# Mutating a minibinder against VirB7

The binder covered a β-sheet face of VirB7, a putative lipoprotein of a bacterial type IV secretion system. This surface offered hydrophobic side chains and an exposed strand edge, bordered by a short helix and a loop.

Target sequence: MKKRYLIITVLILLLSGCNKVTKENYDKIESGMSYNEVVEVLGKPKGCSETLGISNCEWKNDDAMIAITFISNQVTIAVAHGLK

Starting binder, 76 residues: SEDDEVEVVFGGYSVKVRAKNVRRVKRLIRAVLDELENRGDDDGGDDDDDQIRFWKMILEILEEIEERLKKLDDDS

Structure prediction before any mutation:
Amino acid sequence: MKKRYLIITVLILLLSGCNKVTKENYDKIESGMSYNEVVEVLGKPKGCSETLGISNCEWKNDDAMIAITFISNQVTIAVAHGLK
Amino acid sequence: SEDDEVEVVFGGYSVKVRAKNVRRVKRLIRAVLDELENRGDDDGGDDDDDQIRFWKMILEILEEIEERLKKLDDDS
């Protein structure tokens, strides 16, 4: 029975729609990080596009956005707007 | 120093990039813009227009970063 409460608690936290597009998380993004490392911080992106071997991924909500450019699976440019 | 990440706020945007990568990234962005602007398949190309506007803005910011880096070098 105790395991059910732990599982329910974790599911509630996951379902609460945590905002990961934040200044705190953006400050954790550093040049040279891999895509997977960025996803560990920001979650899955809203979408990514690729042109000429350059991947640009976007995380956004109503108020804020983070866009990260990857070359050779390394963060090369990070851009943010509207962060709280 | 050249491996150091630079953060610049410009036009309400924060941009982080390593100083040593600025010139290379500018060249790549110009190539991306050339590809996007010259495709000629824009019947449903609203996403392309948004990407073109985004990349043009980033290019302007990188040019500003590059100019600031040149001024520091010239002043020393």
């Amino acid at each position: 029975m105790k395991k059910r409460y732990l599982i329910i608690t974790v599911l509630i936290l996951l379902l609460s729609g945590c905002n990961k597009v934040t200044k705190e998380n953006y400050d954790k993004i550093e040049s040279g990080m891999s895509y997977n490392e960025v996803v560990e911080v920001l979650g899955k992106p809203k979408g990514c596009s690729e042109t000429l071997g350059i991947s640009n991924c976007e995380w956004k909500n109503d108020d804020a956005m983070i866009a990260i450019t990857f070359i050779s699976n390394q963060v090369t440019i990070a851009v943010a707007h509207g962060l709280k | 120093s050249e491996d150091d990440e630079v953060e610049v706020v410009f036009g309400g945007y924060s941009v982080k990039v390593r100083a040593k990568n600025v010139r290379r990234v500018k060249r790549l962005i110009r190539a991306v813009l050339d590809e996007l602007e010259n495709r000629g398949d824009d019947d449903g190309g609203d996403d392309d227009d948004d990407q073109i506007r985004f990349w043009k803005m980033i290019l302007e910011i990188l040019e500003e970063i590059e100019e600031r880096l040149k001024k520091l070098d010239d002043d020393s």

The binder's second strand paired with the target backbone at A78 and A80, while its two helices lay across the sheet, meeting target T51, N56, I77 and V79. All structures and outcomes came from comparing computed complexes, not from measurement.

## S to F at position 14

Binder S14 packed against target Y26 and hydrogen-bonded to it and to A80. Set against the running best, initially the starting design, the variant was predicted to be equivalent. F14 kept the backbone bonds and added packing on target K23, perhaps offsetting the lost hydroxyl bond.

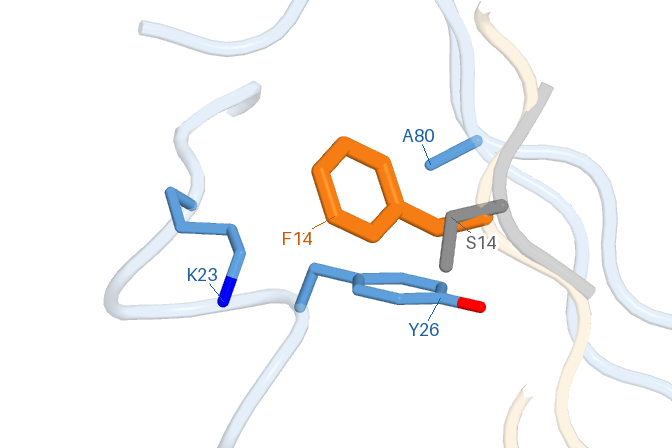
S to F at position 14, old side chain gray and new orange, with target K23, Y26 and A80 in blue. Throughout, dashed lines are the polar contacts of just the one model drawn; a bond that most other predictions lack is treated as absent in the text.

## R to Q at position 18

Binder R18 lay against target S31 and bonded to its backbone. Modeling suggested that the binder retained its affinity with glutamine. Only the packing remained, so that bond probably contributed little.

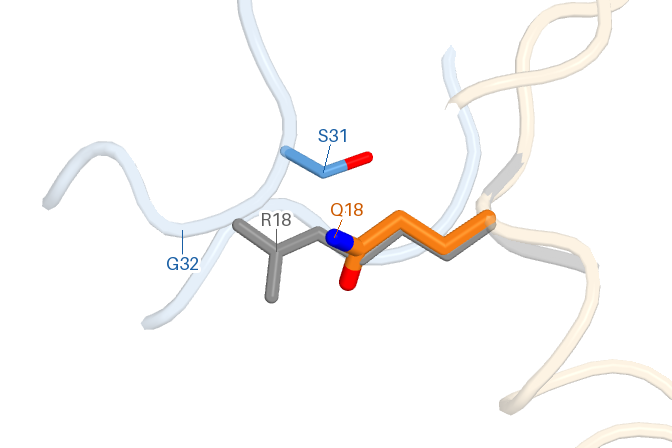
R to Q at position 18, with target S31 and G32.

## E to Q at position 5

Binder E5, on the first strand, hydrogen-bonded to the backbone and side chain of target S31. The mutation was predicted to leave binding essentially unchanged. Glutamine made the same bonds, suggesting that the charge was dispensable.

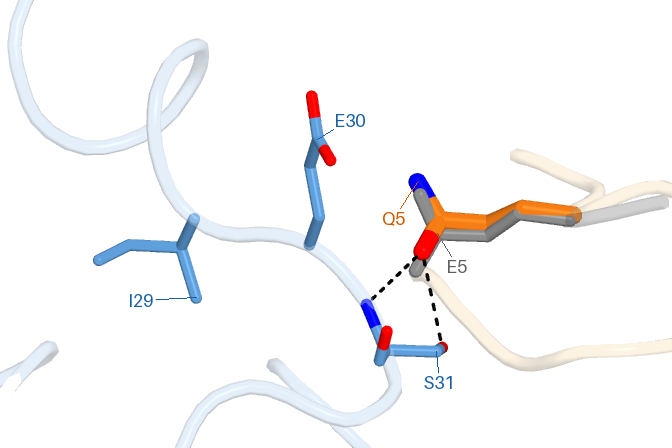
E to Q at position 5, with target I29, E30 and S31.

## V to I at position 17, A to Y at position 31

Binder V17 grazed target S31, T76 and I77, while A31, on the binder's first helix, brushed target L52. With both mutations, the modeled complex seemed about as tightly bound. I17 settled against target I77, but Y31 found no lasting partner.

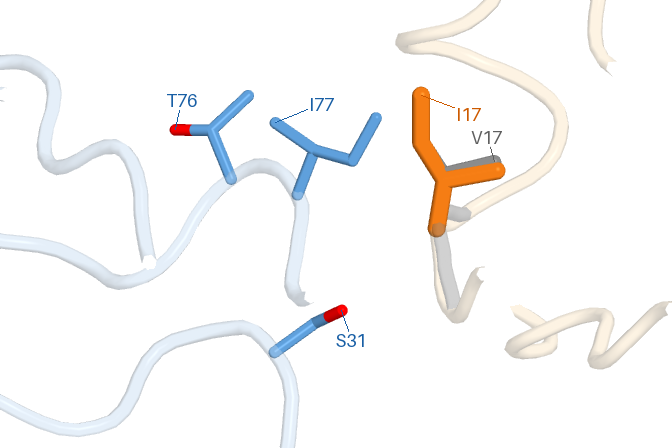
V to I at position 17, with target S31, T76 and I77.

## I to V at position 58

Binder I58, on the second helix, rested on target V79. Predicted binding after the mutation was about the same. Valine scarcely reached the target, but binder V15 and L62 now met target I77, possibly compensating.

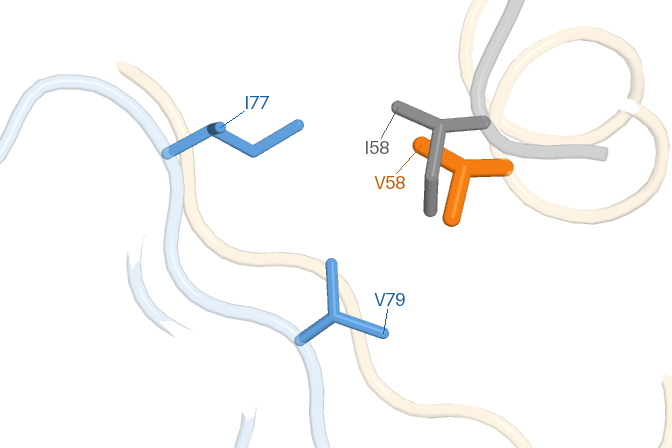
I to V at position 58, with target I77 and V79.

## E to Q at position 5, V to K at position 15

Binder E5 bonded to target S31, and binder V15 sat against target V79. These mutations greatly loosened the predicted grip, and no reliable pose emerged. Since Q5 alone had been tolerated, the likely cause was lysine's charge on a hydrophobic patch.

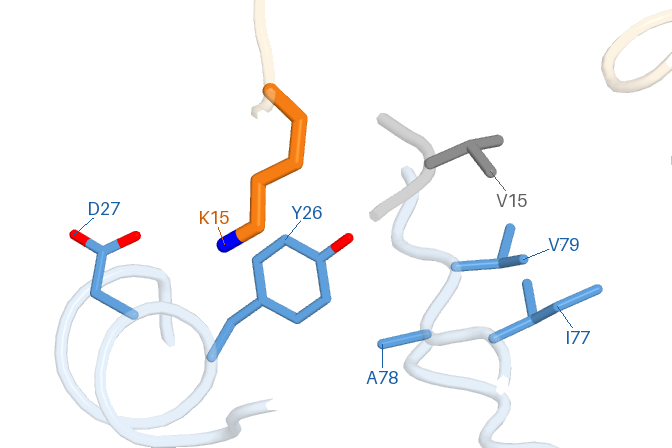
V to K at position 15, laid onto the earlier pose, with target Y26, I77 and V79.

## A to I at position 31

Binder A31 only brushed target L52. The variant was computed to be on a par with the running best. Isoleucine also just skimmed that leucine, so its bulk apparently went unused.

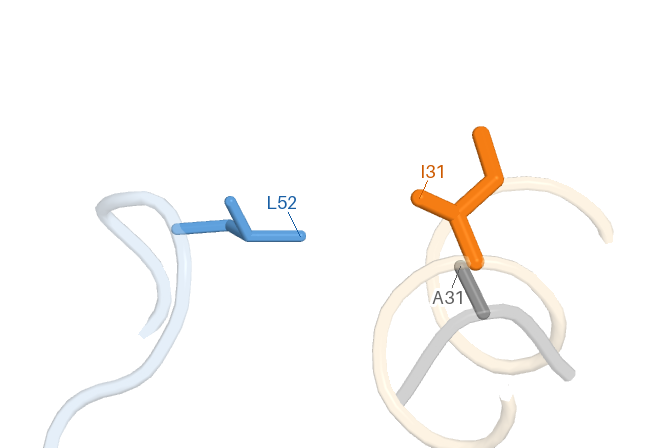
A to I at position 31, with target L52.

## K to L at position 16, A to M at position 31

Binder K16 bonded to the backbones of target Y26, I29 and A78 and packed against Y26 and A78; binder A31 grazed target L52. Modeling suggested that the variant lost affinity. M31 gained packing on target L52, but L16 kept only the strand pairing, and binder S14 lost its side-chain contacts with target Y26. Leucine's inability to donate side-chain hydrogen bonds was a plausible cause, though neither mutation was tried alone.

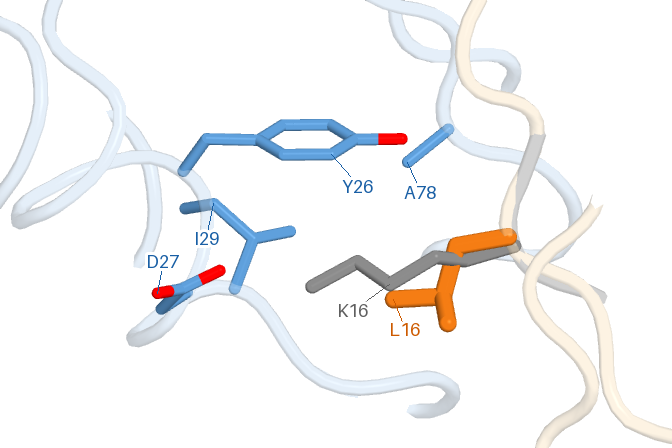
K to L at position 16, with target Y26, I29 and A78.

## V to Q at position 32

Binder V32 leaned on target T51. In the computational screen, glutamine left binding much the same. It touched target T51 and N56 only lightly, a loss perhaps balanced by binder V15 and L62 meeting target I77.

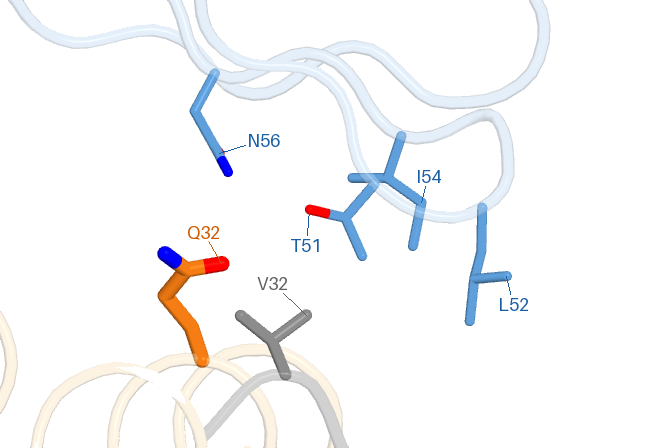
V to Q at position 32, with target T51 and N56.

## V to T at position 32, L to F at position 62

Binder V32 contacted target T51, while binder L62 hardly reached target I77. With these mutations, the predicted complex seemed just as tight. Threonine, shaped like valine, kept its contact, and F62 pressed against target I77 without evident benefit.

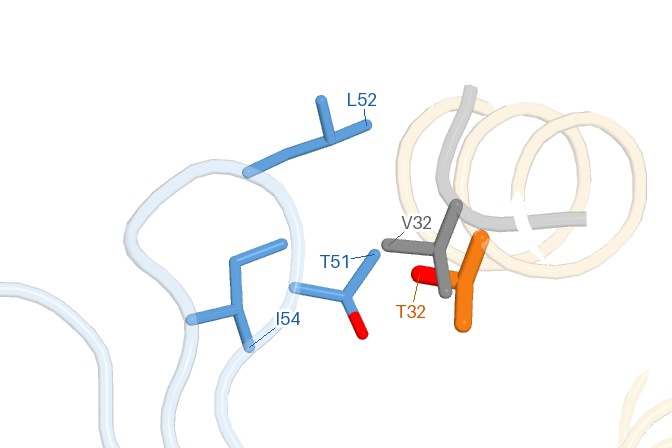
V to T at position 32, with target T51, L52 and I54.

## A to V at position 31

Binder A31 lay at the fringe of target L52. Binding after the mutation was unchanged, by prediction. Valine's contact was equally faint, consistent with a peripheral position.

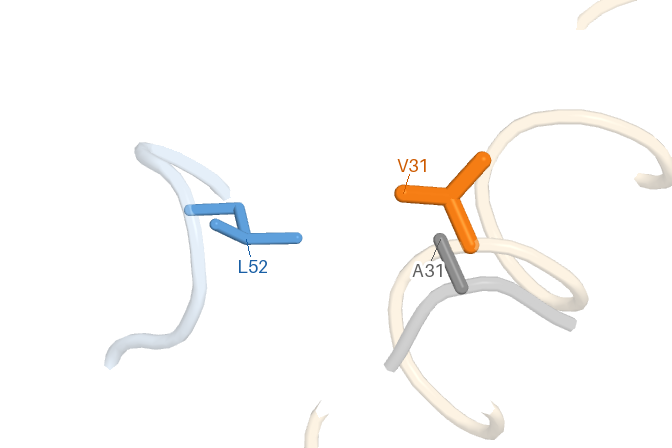
A to V at position 31, with target L52.

## V to H at position 17, I to H at position 58

Binder V17 skimmed target S31, T76 and I77, and binder I58 rested on target V79. The histidines sharply loosened the computed grip, leaving no dependable pose. Their polar rings may have suited this hydrophobic patch poorly, but their effects could not be separated.

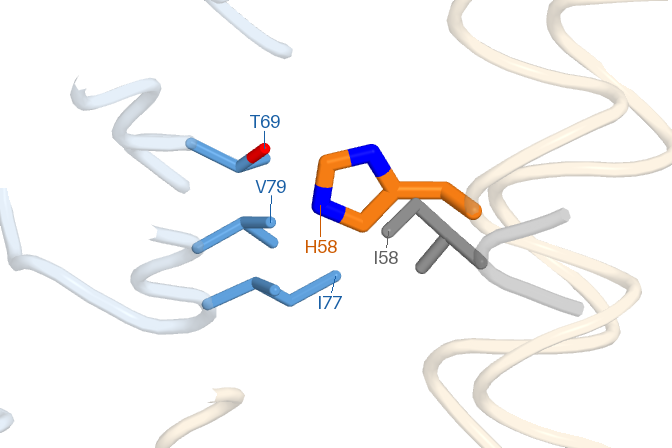
I to H at position 58, with target T69, I77 and V79.

## R to F at position 24, I to V at position 29

Binder R24 had no stable target contact, and binder I29 grazed target I77. The variant was predicted to match the running best. F24 merely brushed target I71 and V29 lost contact, suggesting minor roles for both.

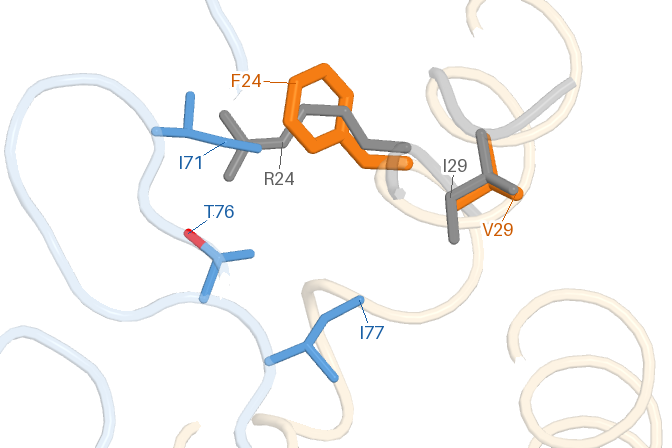
R to F at position 24 and I to V at position 29, with target I71, T76 and I77.

## F to Y at position 54

Binder F54, on the second helix, packed against target N56 and A67. Modeling suggested that the binder gained affinity, and this variant replaced the starting design as the running best. Y54 only lightly touched target N56, A67 and V79. A hydroxyl might suit this partly polar spot, but the contacts did not explain the gain.

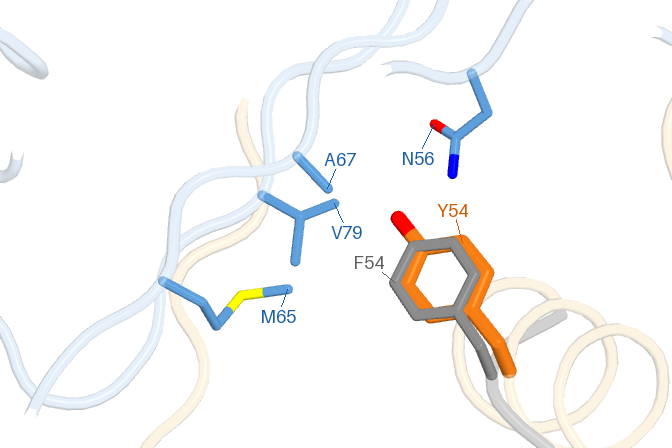
F to Y at position 54, with target N56, M65, A67 and V79.

## A to W at position 31, I to T at position 58

Binder A31 brushed target L52, and binder I58 lay on target V79. Made on the Y54 design, the pair was predicted to weaken binding. W31 packed against target L52, but T58 barely reached the sheet, and binder L36 lost target T51. Since valine had been tolerated at 58, threonine's polarity was one suspect, tryptophan's bulk another.

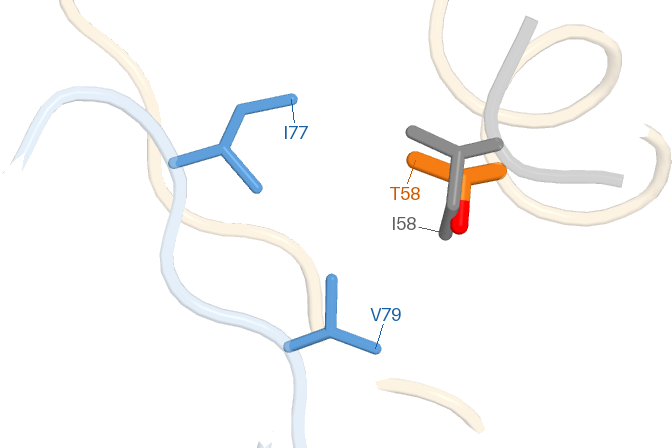
I to T at position 58, with target I77 and V79.

## S to I at position 14, V to I at position 17

Binder S14 bonded to target Y26 and A80, while binder V17 grazed target S31 and T76. With both isoleucines, the modeled complex seemed more tightly bound, and it became the running best. I14 lost the hydroxyl bond but kept its backbone bonds and packing on target Y26; I17 added a light touch on target I77. Isoleucine favors β-strands and may have steadied this one, though neither mutation could be credited alone.

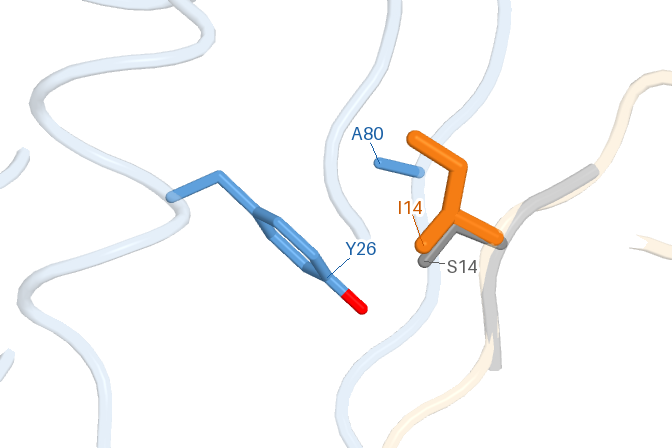
S to I at position 14, with target Y26 and A80.

## K to Y at position 16

Binder K16 still bonded to the backbones of target Y26, I29 and A78. Predicted binding after the mutation was greatly reduced. Y16 paired with target A80 instead of A78 and packed among target K23, Y26 and L83, while binder E5 lost target S31. The strand had apparently slipped by two residues, a cost that new bonds to target S49 and N56 did not repay.

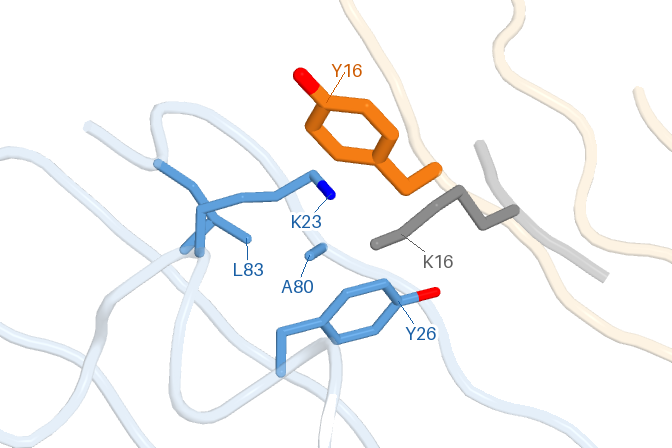
K to Y at position 16, the old binder laid onto the new pose, with target K23, Y26, A80 and L83.

## K to R at position 16, N to D at position 21

Binder K16 held the target backbone, whereas binder N21 had no steady partner on the target. The mutations kept the predicted grip about as it was. R16 preserved lysine's hydrogen bonds, which probably sufficed, and D21 just skimmed target T76.

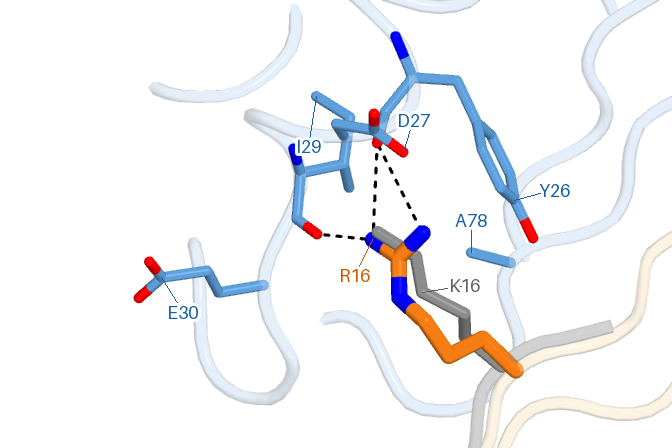
K to R at position 16, with target Y26, I29, E30 and A78.

## K to R at position 16

This variant changed only binder K16, the partner of target Y26, I29 and A78. It was computed to be equivalent to the running best. Arginine again kept the bonds, although binder I14 lost its bond to target Y26. Either long, positive donor seemed to serve.

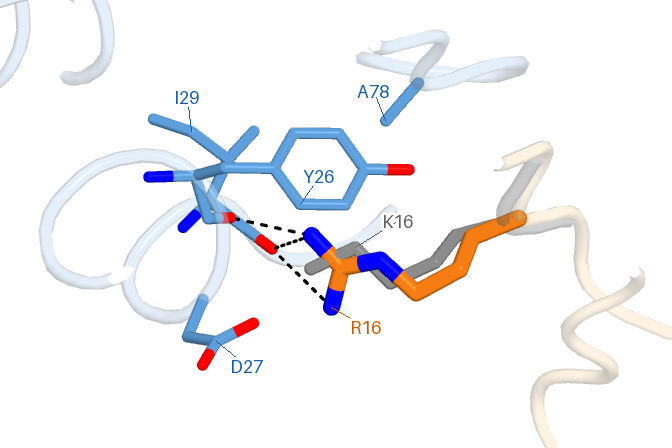
K to R at position 16, with target Y26, D27, I29 and A78.

## The final design and what the predictions favored

The best design carried F to Y at position 54, S to I at position 14 and V to I at position 17. It was predicted to bind far better than the start, with a confidently modeled interface.

Final binder: SEDDEVEVVFGGYIVKIRAKNVRRVKRLIRAVLDELENRGDDDGGDDDDDQIRYWKMILEILEEIEERLKKLDDDS

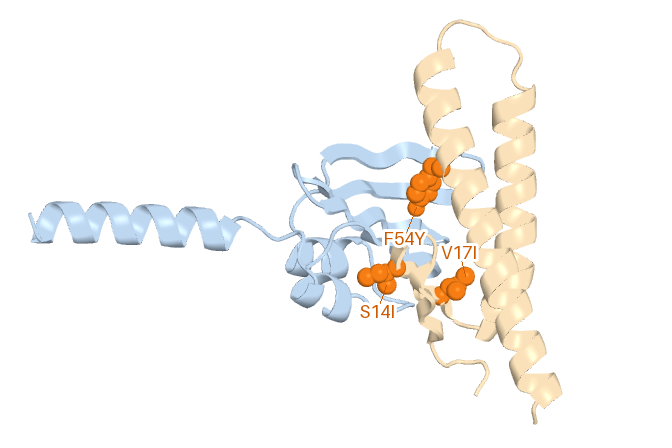
The final complex, target pale blue and binder pale orange, with side chains changed from the start as orange spheres.

The predictions favored a binder strand paired with target A78 and A80, carrying isoleucines at 14 and 17 together, and lysine or arginine at 16 to bond the backbone of target Y26 and I29. They favored aliphatic side chains at binder positions 15 and 58 over target I77 and V79, and tyrosine at 54 beside target N56 and A67. Either glutamate or glutamine at binder position 5 served target S31, while changes along the first helix brought no predicted gain.

The models argued against charge at binder position 15 and tyrosine at 16. Less certainly, because they came in paired mutations, they also disfavored leucine at 16 and polar side chains at 17 and 58.